The target is DNA-directed RNA polymerase subunit omega from Bacillota.

Target sequence: MMIYPPIDKLVDKTGCKYALVIATAKRAKYLAEKKADMLEELNDTPISYAAKEIYDGKVEIKYGD

Starting nanobody, numbered sequentially along the chain: QVQLVESGGGLVQAGGSLRLSCAASGASSYIDMWTWFRQAPGKEREFVAAVLSDYDETTYLPSVKGRFTISRDNAKNTVYLQMSSLKPEDTAVYYCGGLSSLDDSGTHFRFYWGQGTQVTVSS

A model of the two together, with the target as the first chain:
Amino acid sequence: MMIYPPIDKLVDKTGCKYALVIATAKRAKYLAEKKADMLEELNDTPISYAAKEIYDGKVEIKYGD
Amino acid sequence: QVQLVESGGGLVQAGGSLRLSCAASGASSYIDMWTWFRQAPGKEREFVAAVLSDYDETTYLPSVKGRFTISRDNAKNTVYLQMSSLKPEDTAVYYCGGLSSLDDSGTHFRFYWGQGTQVTVSS
Repeated sequence: MMIYPPIDKLVDKTGCKYALVIATAKRAKYLAEKKADMLEELNDTPISYAAKEIYDGKVEIKYGD
Repeated sequence: QVQLVESGGGLVQAGGSLRLSCAASGASSYIDMWTWFRQAPGKEREFVAAVLSDYDETTYLPSVKGRFTISRDNAKNTVYLQMSSLKPEDTAVYYCGGLSSLDDSGTHFRFYWGQGTQVTVSS
């Protein structure tokens, strides 16, 4: 669940939650399409694996200004 | 880099309608998820609505559900917020936001927001 900290108070926590959901979905789609063999060997799902990557900080969301 | 520019704000009577627009420009400016936030004087910024570019999935702040509609036009790289049945409590600066993938593997993203547009609803 680690995300890049909000740049300032103008970044709503609700926006950060939705950004995480979308990032997880996009990463999971990539894993399902390009890494299916790896997931089968690990007996894991694209969504579950992507969520772990988000939690481990392997997916980065930068907040722009 | 992506720039988001809001327009369409203004003064409107209670019960009226207003349509906000927000266009994204810049190289590689595909937006995966569009959002609207608002900030009233003396209050914290709050989420208003979101829509995905690839699906007709939308989410709304409960107090605006049924009155506001978020939509997007992928060809114009633009998001809209149609506001109806406006109330004085809707008075705020409205900000457009957008999440963009920076790579094909889904490991780098950037969230952008615009400068805001004022909406004032008089009683």

All structures and binding outcomes here are computed predictions, not measurements.

## Round 1

T107→V + F109→S, both in CDR3, is predicted to diminish binding sharply. In the parent sequence, these residues pair their backbone with the target's E60–K62 strand, and the F109 ring nestles among target A23, K26, V59 and I61. The variant cannot be placed reliably. Losing the ring is the likelier cause, though the substitutions are not tested separately.

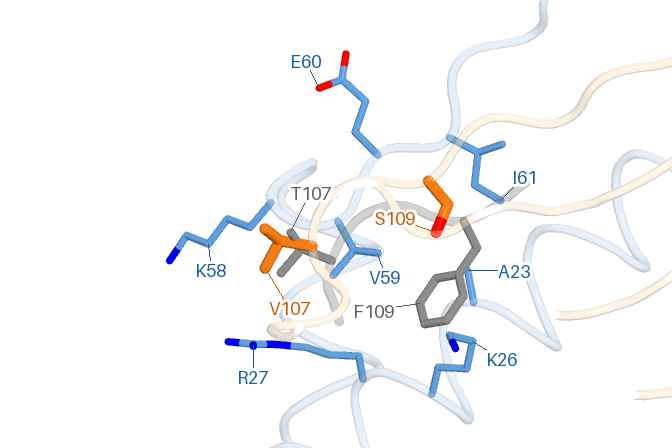
T107→V + F109→S near target A23, R27, V59 and I61, with old side chains gray, new ones orange and target residues blue. Here and below, any dashes link polar atoms that lie close in one sampled model; a bond that most other predictions lack is treated as absent in the text.

## Round 2

S105→K + R110→G is predicted to be harmless, but brings no gain and is not kept. Lysine preserves the backbone hydrogen bond to target R27 and the contact with Y30. Glycine gives up packing against target K62 and G64 but removes a positive charge beside K62, so those effects may cancel.

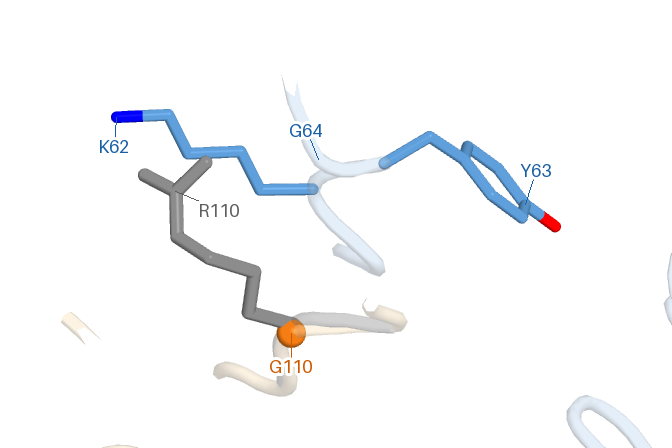
R110→G beside target K62, Y63 and G64.

## Round 3

L99→I + G106→S leaves predicted binding about level, and the parent sequence stays. Isoleucine covers the same helical patch as leucine, target A19 and I22, as one might expect of a similar hydrocarbon. Serine adds a contact with target K26, to no evident benefit.

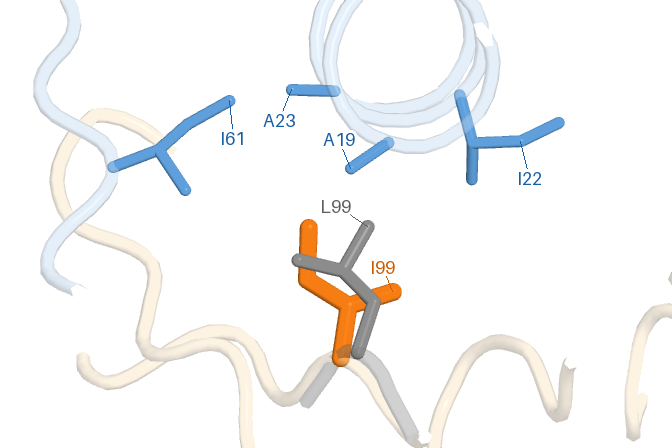
L99→I among target A19, I22, A23 and I61.

## Round 4

L99→G + S105→D is predicted to bind worse and is dropped. No dependable bound structure emerges. Glycine would uncover target A19 and I22, while aspartate would put a charge against the target's Y30 ring; either could contribute.

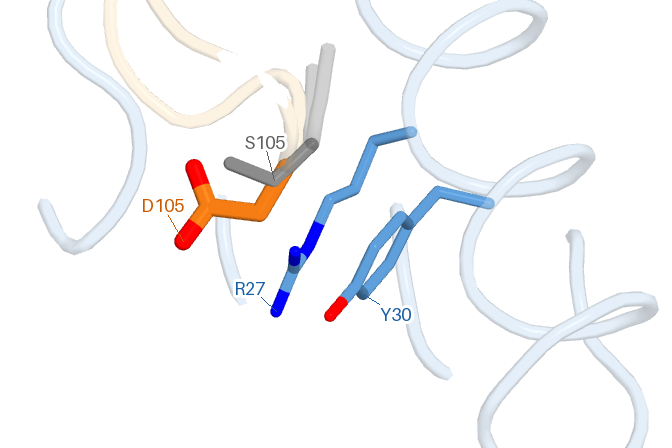
S105→D beside target R27 and Y30.

## Round 5

With M33→I + T107→N, the modelled interface deteriorates severely, and the variant is discarded. M33 in CDR1 normally rests on target Y18 and I22, and binder T107 on target R27. Branched isoleucine may fit less well than flexible methionine, or asparagine may pack poorly, but there is no trustworthy geometry to distinguish these explanations.

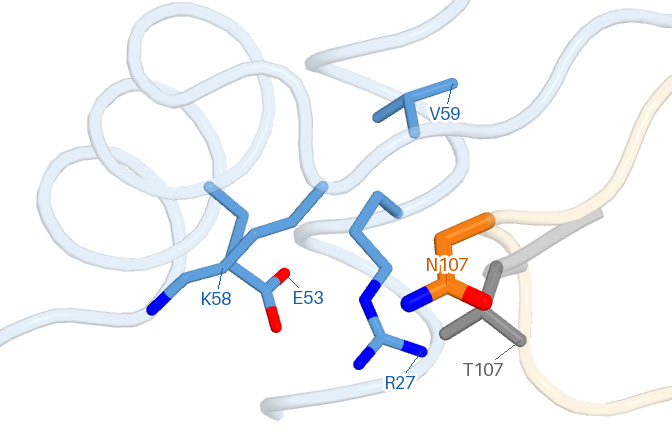
T107→N near target R27, E53, K58 and V59.

## Round 6

D104→Y + G106→Y is predicted to boost binding greatly and becomes the parent sequence. Where glycine only grazes the target, Y106 lies against target K26 and R27, whose long, positively charged side chains suit an aromatic ring. Binder position 104 hardly reaches target Y30 before or after, so Y106 seems the likelier contributor. Elsewhere, target Y18 gains packing from binder A50 and a hydrogen bond from binder T59.

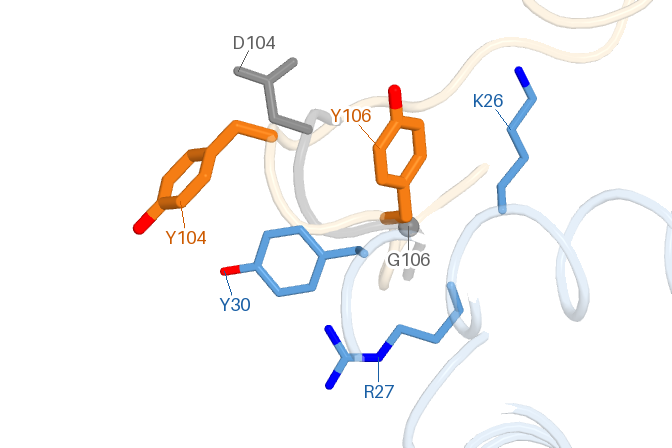
D104→Y + G106→Y near target K26, R27 and Y30.

## Round 7

T107→Y + F109→D is predicted to be very harmful and is rejected. The model finds no convincing way to seat this binder. Aspartate would bring a charge into the largely nonpolar site at target A23, V59 and I61, probably at a heavy cost, and tyrosine may crowd target R27.

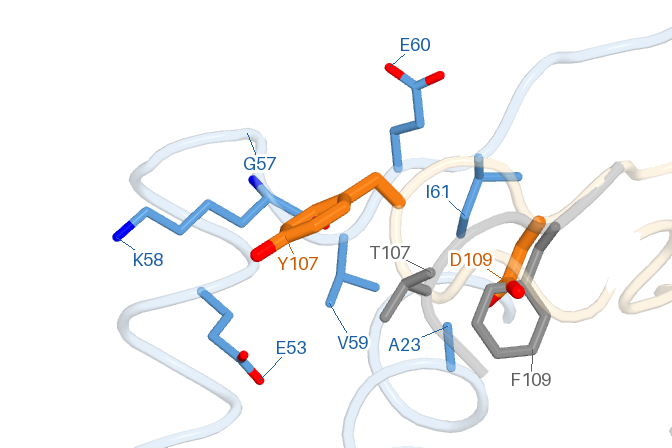
T107→Y + F109→D laid onto the earlier design's pose, near target A23, V59, E60 and I61.

## Round 8

D54→P + Y112→R is predicted to bind better and is carried forward. At the end of CDR3, a tyrosine that merely brushes target G64 gives way to an arginine that forms a salt bridge with target D65. In CDR2, proline forfeits a salt bridge to target K26, but the backbone of neighbouring S53 gains a hydrogen bond to that lysine. The new pairings plausibly outweigh the lost one.

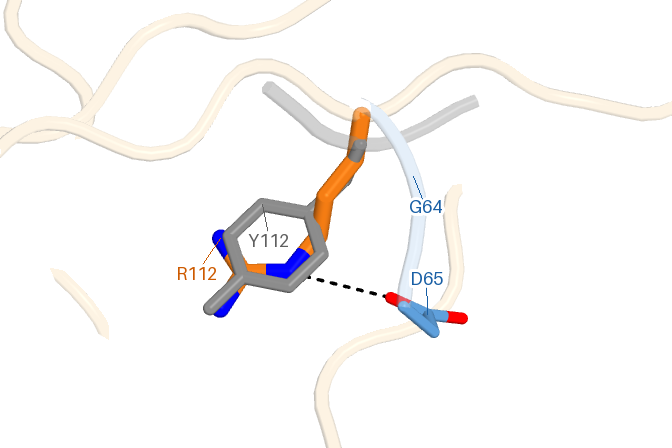
Y112→R beside target G64 and D65.

## Round 9

M33→N + R112→Y is predicted to diminish binding, so the parent sequence stands. Methionine spans target Y18, A19 and I22, whereas the shorter asparagine reaches only I22. Tyrosine trades the salt bridge with target D65 for contact with G64. Either loss could matter.

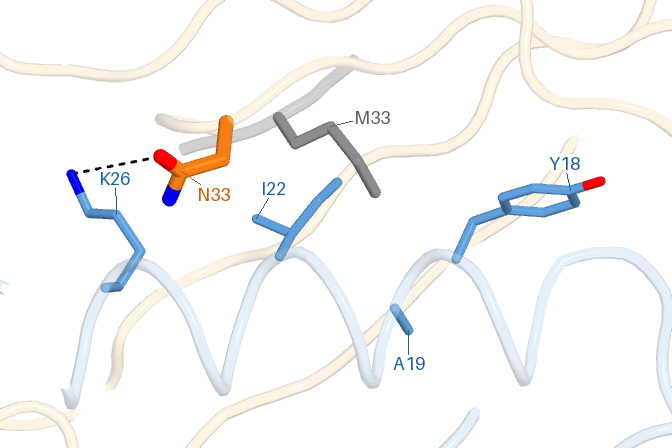
M33→N near target Y18, A19, I22 and K26.

## Round 10

Y104→L + T107→I is predicted to be neutral and is not adopted. Binder position 104 remains at the fringe of target Y30. Isoleucine loses contact with target V59 but keeps the packing on R27 and the backbone bond with E60, suggesting that threonine's hydroxyl is dispensable. A new salt bridge from binder D32 to target K26 may offset some loss.

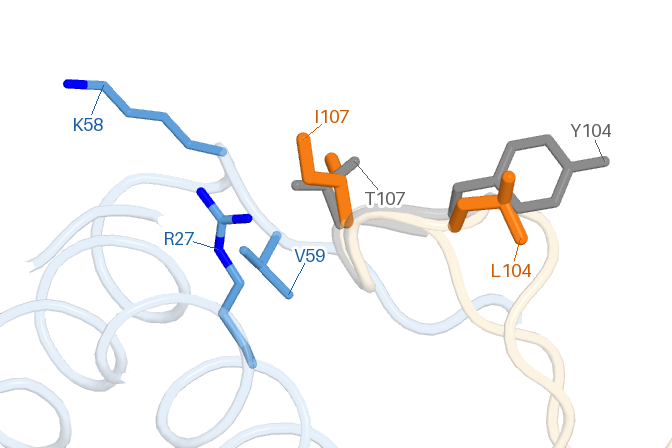
Y104→L + T107→I, with target R27, K58 and V59.

## Round 11

With S105→Y + T107→H, the modelled interface deteriorates, and neither substitution is kept. Tyrosine reproduces serine's contacts, while histidine gains a hydrogen bond to target R27 and lets go of V59. Since isoleucine also loses that V59 contact without a net penalty, the contacts do not really explain this result.

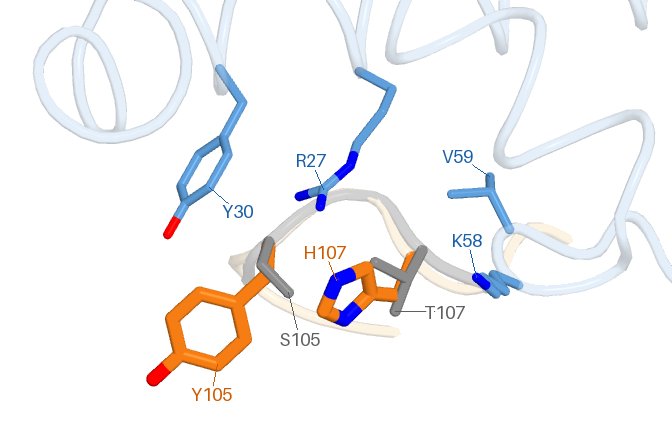
S105→Y + T107→H near target R27, Y30 and V59.

## Round 12

R110→E + R112→Y is predicted to be harmful and is set aside. Glutamate removes the like-charge pairing with target K62, but forms no salt bridge and loses arginine's hydrogen bond to the target's G64 backbone. Tyrosine makes no lasting contact to replace the bridge to target D65. Any electrostatic relief seems too small to cover these losses.

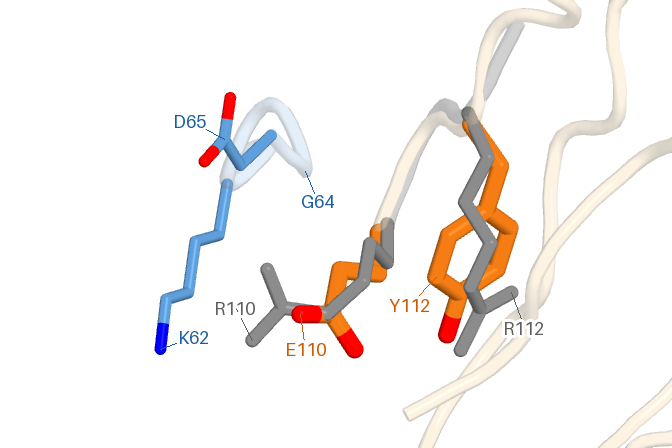
R110→E + R112→Y beside target K62, G64 and D65.

## Round 13

S105→N + F109→Y is predicted to bind worse and is not retained. Both add hydrogen bonds, asparagine to target Y30 and tyrosine to the backbone of target A23. However, the ring at 109 loses contact with target K26, and binder Y106 comes off target R27. The extra hydroxyl may be awkward in a site that phenylalanine already fills.

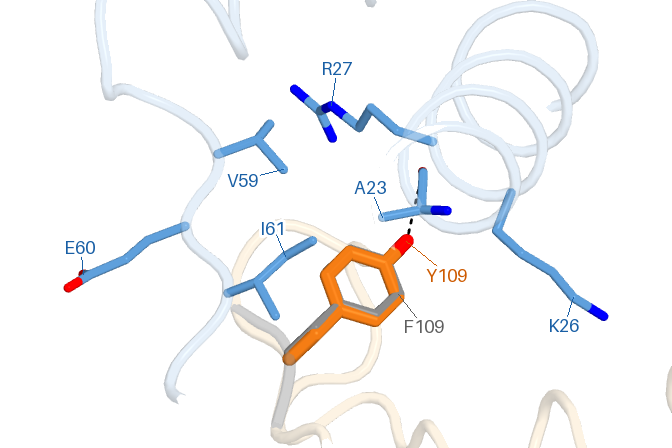
F109→Y among target A23, K26, V59 and I61.

## Round 14

L99→D + T107→N is predicted to diminish binding drastically and is discarded. No reliable complex is obtained. Leucine covers target A19, I22 and A23, a nonpolar patch that would presumably resist a carboxylate. Asparagine at 107 also features in the steep decline of round 5, so it may share the blame.

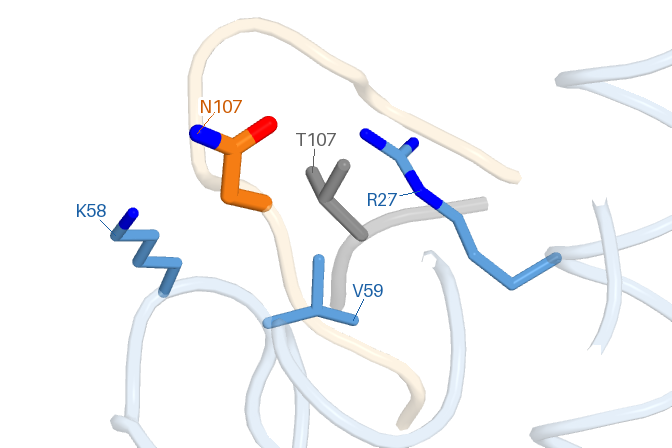
T107→N beside target R27, K58 and V59.

## Round 15

With M33→N + L52→D, the modelled interface improves, giving a new parent sequence. In CDR2, aspartate exchanges leucine's packing on target I22 for a salt bridge with K26. Asparagine again touches only target I22, while binder D32, T35 and F37 gain contacts with target K26, Y18 and T14, respectively. Because M33→N also appears in the weaker variant of round 9, the salt bridge is the more appealing explanation, though it is not isolated.

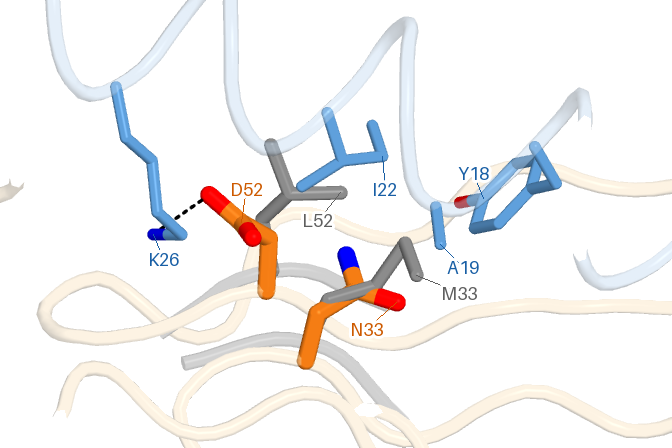
M33→N + L52→D near target Y18, I22 and K26.

## Round 16

S105→G + R112→Y is predicted to bind worse, leaving the parent sequence in place. Glycine keeps the backbone bond to target R27 but has no side chain to lay against Y30. The salt bridge to target D65 disappears again, and binder F111 and W113 lose contact with target G15 and D12. Both ends of this stretch of CDR3 appear to loosen.

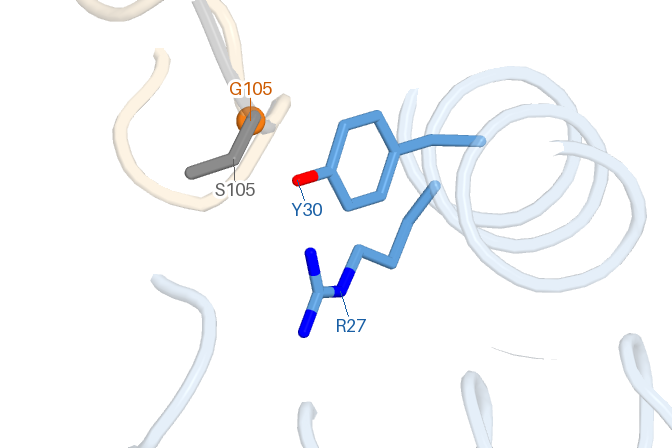
S105→G beside target R27 and Y30.

## Round 17

D32→P + Y106→W is predicted to be harmful and is dropped. Tryptophan meets target K26 and Y30 just as tyrosine now does, but proline in CDR1 loses aspartate's contact with K26. Farther away, binder R45 loses its salt bridge with target D12, hinting that a stiffer loop or bulkier ring shifts how the nanobody sits.

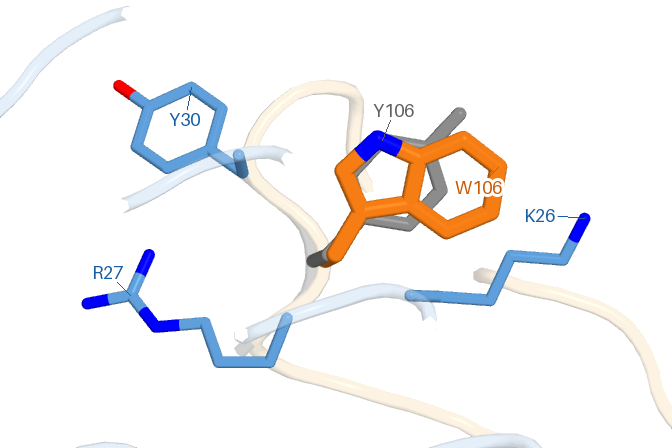
Y106→W near target K26, R27 and Y30.

## Round 18

S105→P + T107→S is predicted to diminish binding and is not kept. Proline preserves the contacts at 105. Serine holds the backbone bond to target E60 but, lacking threonine's methyl group, no longer packs against R27 or V59. That loss may explain the decline, along with the broken salt bridge between binder R45 and target D12.

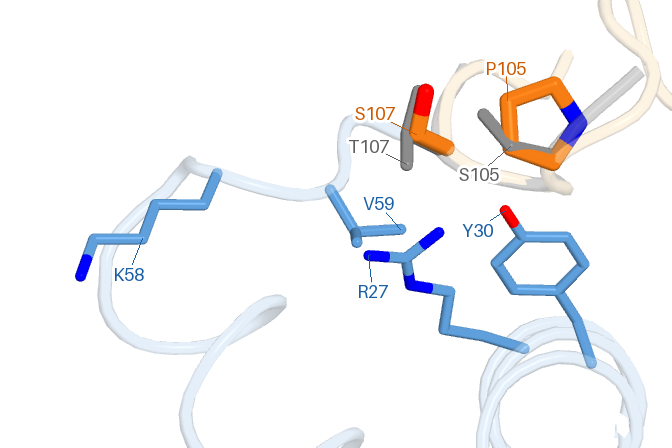
S105→P + T107→S near target R27, Y30 and V59.

## The resulting design

The best design comes from round 15 and is predicted to bind far better than the start. It carries M33→N + L52→D + D54→P + D104→Y + G106→Y + Y112→R.

Final sequence: QVQLVESGGGLVQAGGSLRLSCAASGASSYIDNWTWFRQAPGKEREFVAAVDSPYDETTYLPSVKGRFTISRDNAKNTVYLQMSSLKPEDTAVYYCGGLSSLDYSYTHFRFRWGQGTQVTVSS

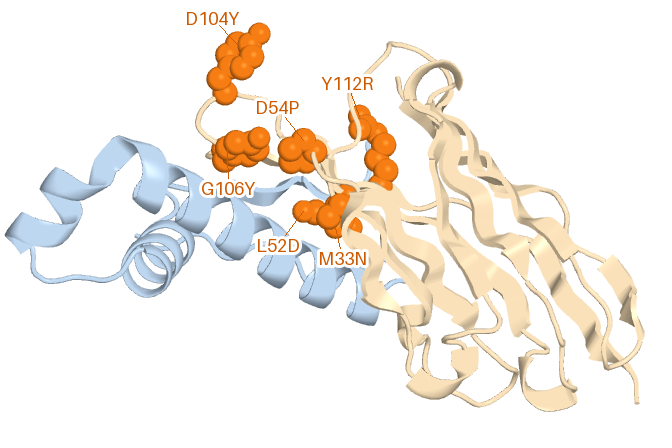
The whole final complex, with the target pale blue, the binder pale orange and side chains that differ from the start as orange spheres.

## What this target wants

The predictions favor a CDR3 whose backbone pairs with target E60, K62 and G64 through binder positions 107, 109 and 111. Side-chain preferences are inferred, since every substitution comes with a partner. They point to phenylalanine at 109, leucine or isoleucine at 99 against the target helix, and threonine or isoleucine at 107. The binder's F111 and framework F37, R45, F47 and W113 extend this surface, but are untested.

Around that core, the predictions favor complementing the target's charged residues: tyrosine at 106 and aspartate at 52 for target K26, and arginine at 112 for target D65. Binder position 104 appears permissive. The predictions disfavor small or charged replacements at 99 and 109, asparagine or serine at 107, and giving up the arginine at 112. They also argue against adding hydrogen bonds at the expense of existing packing.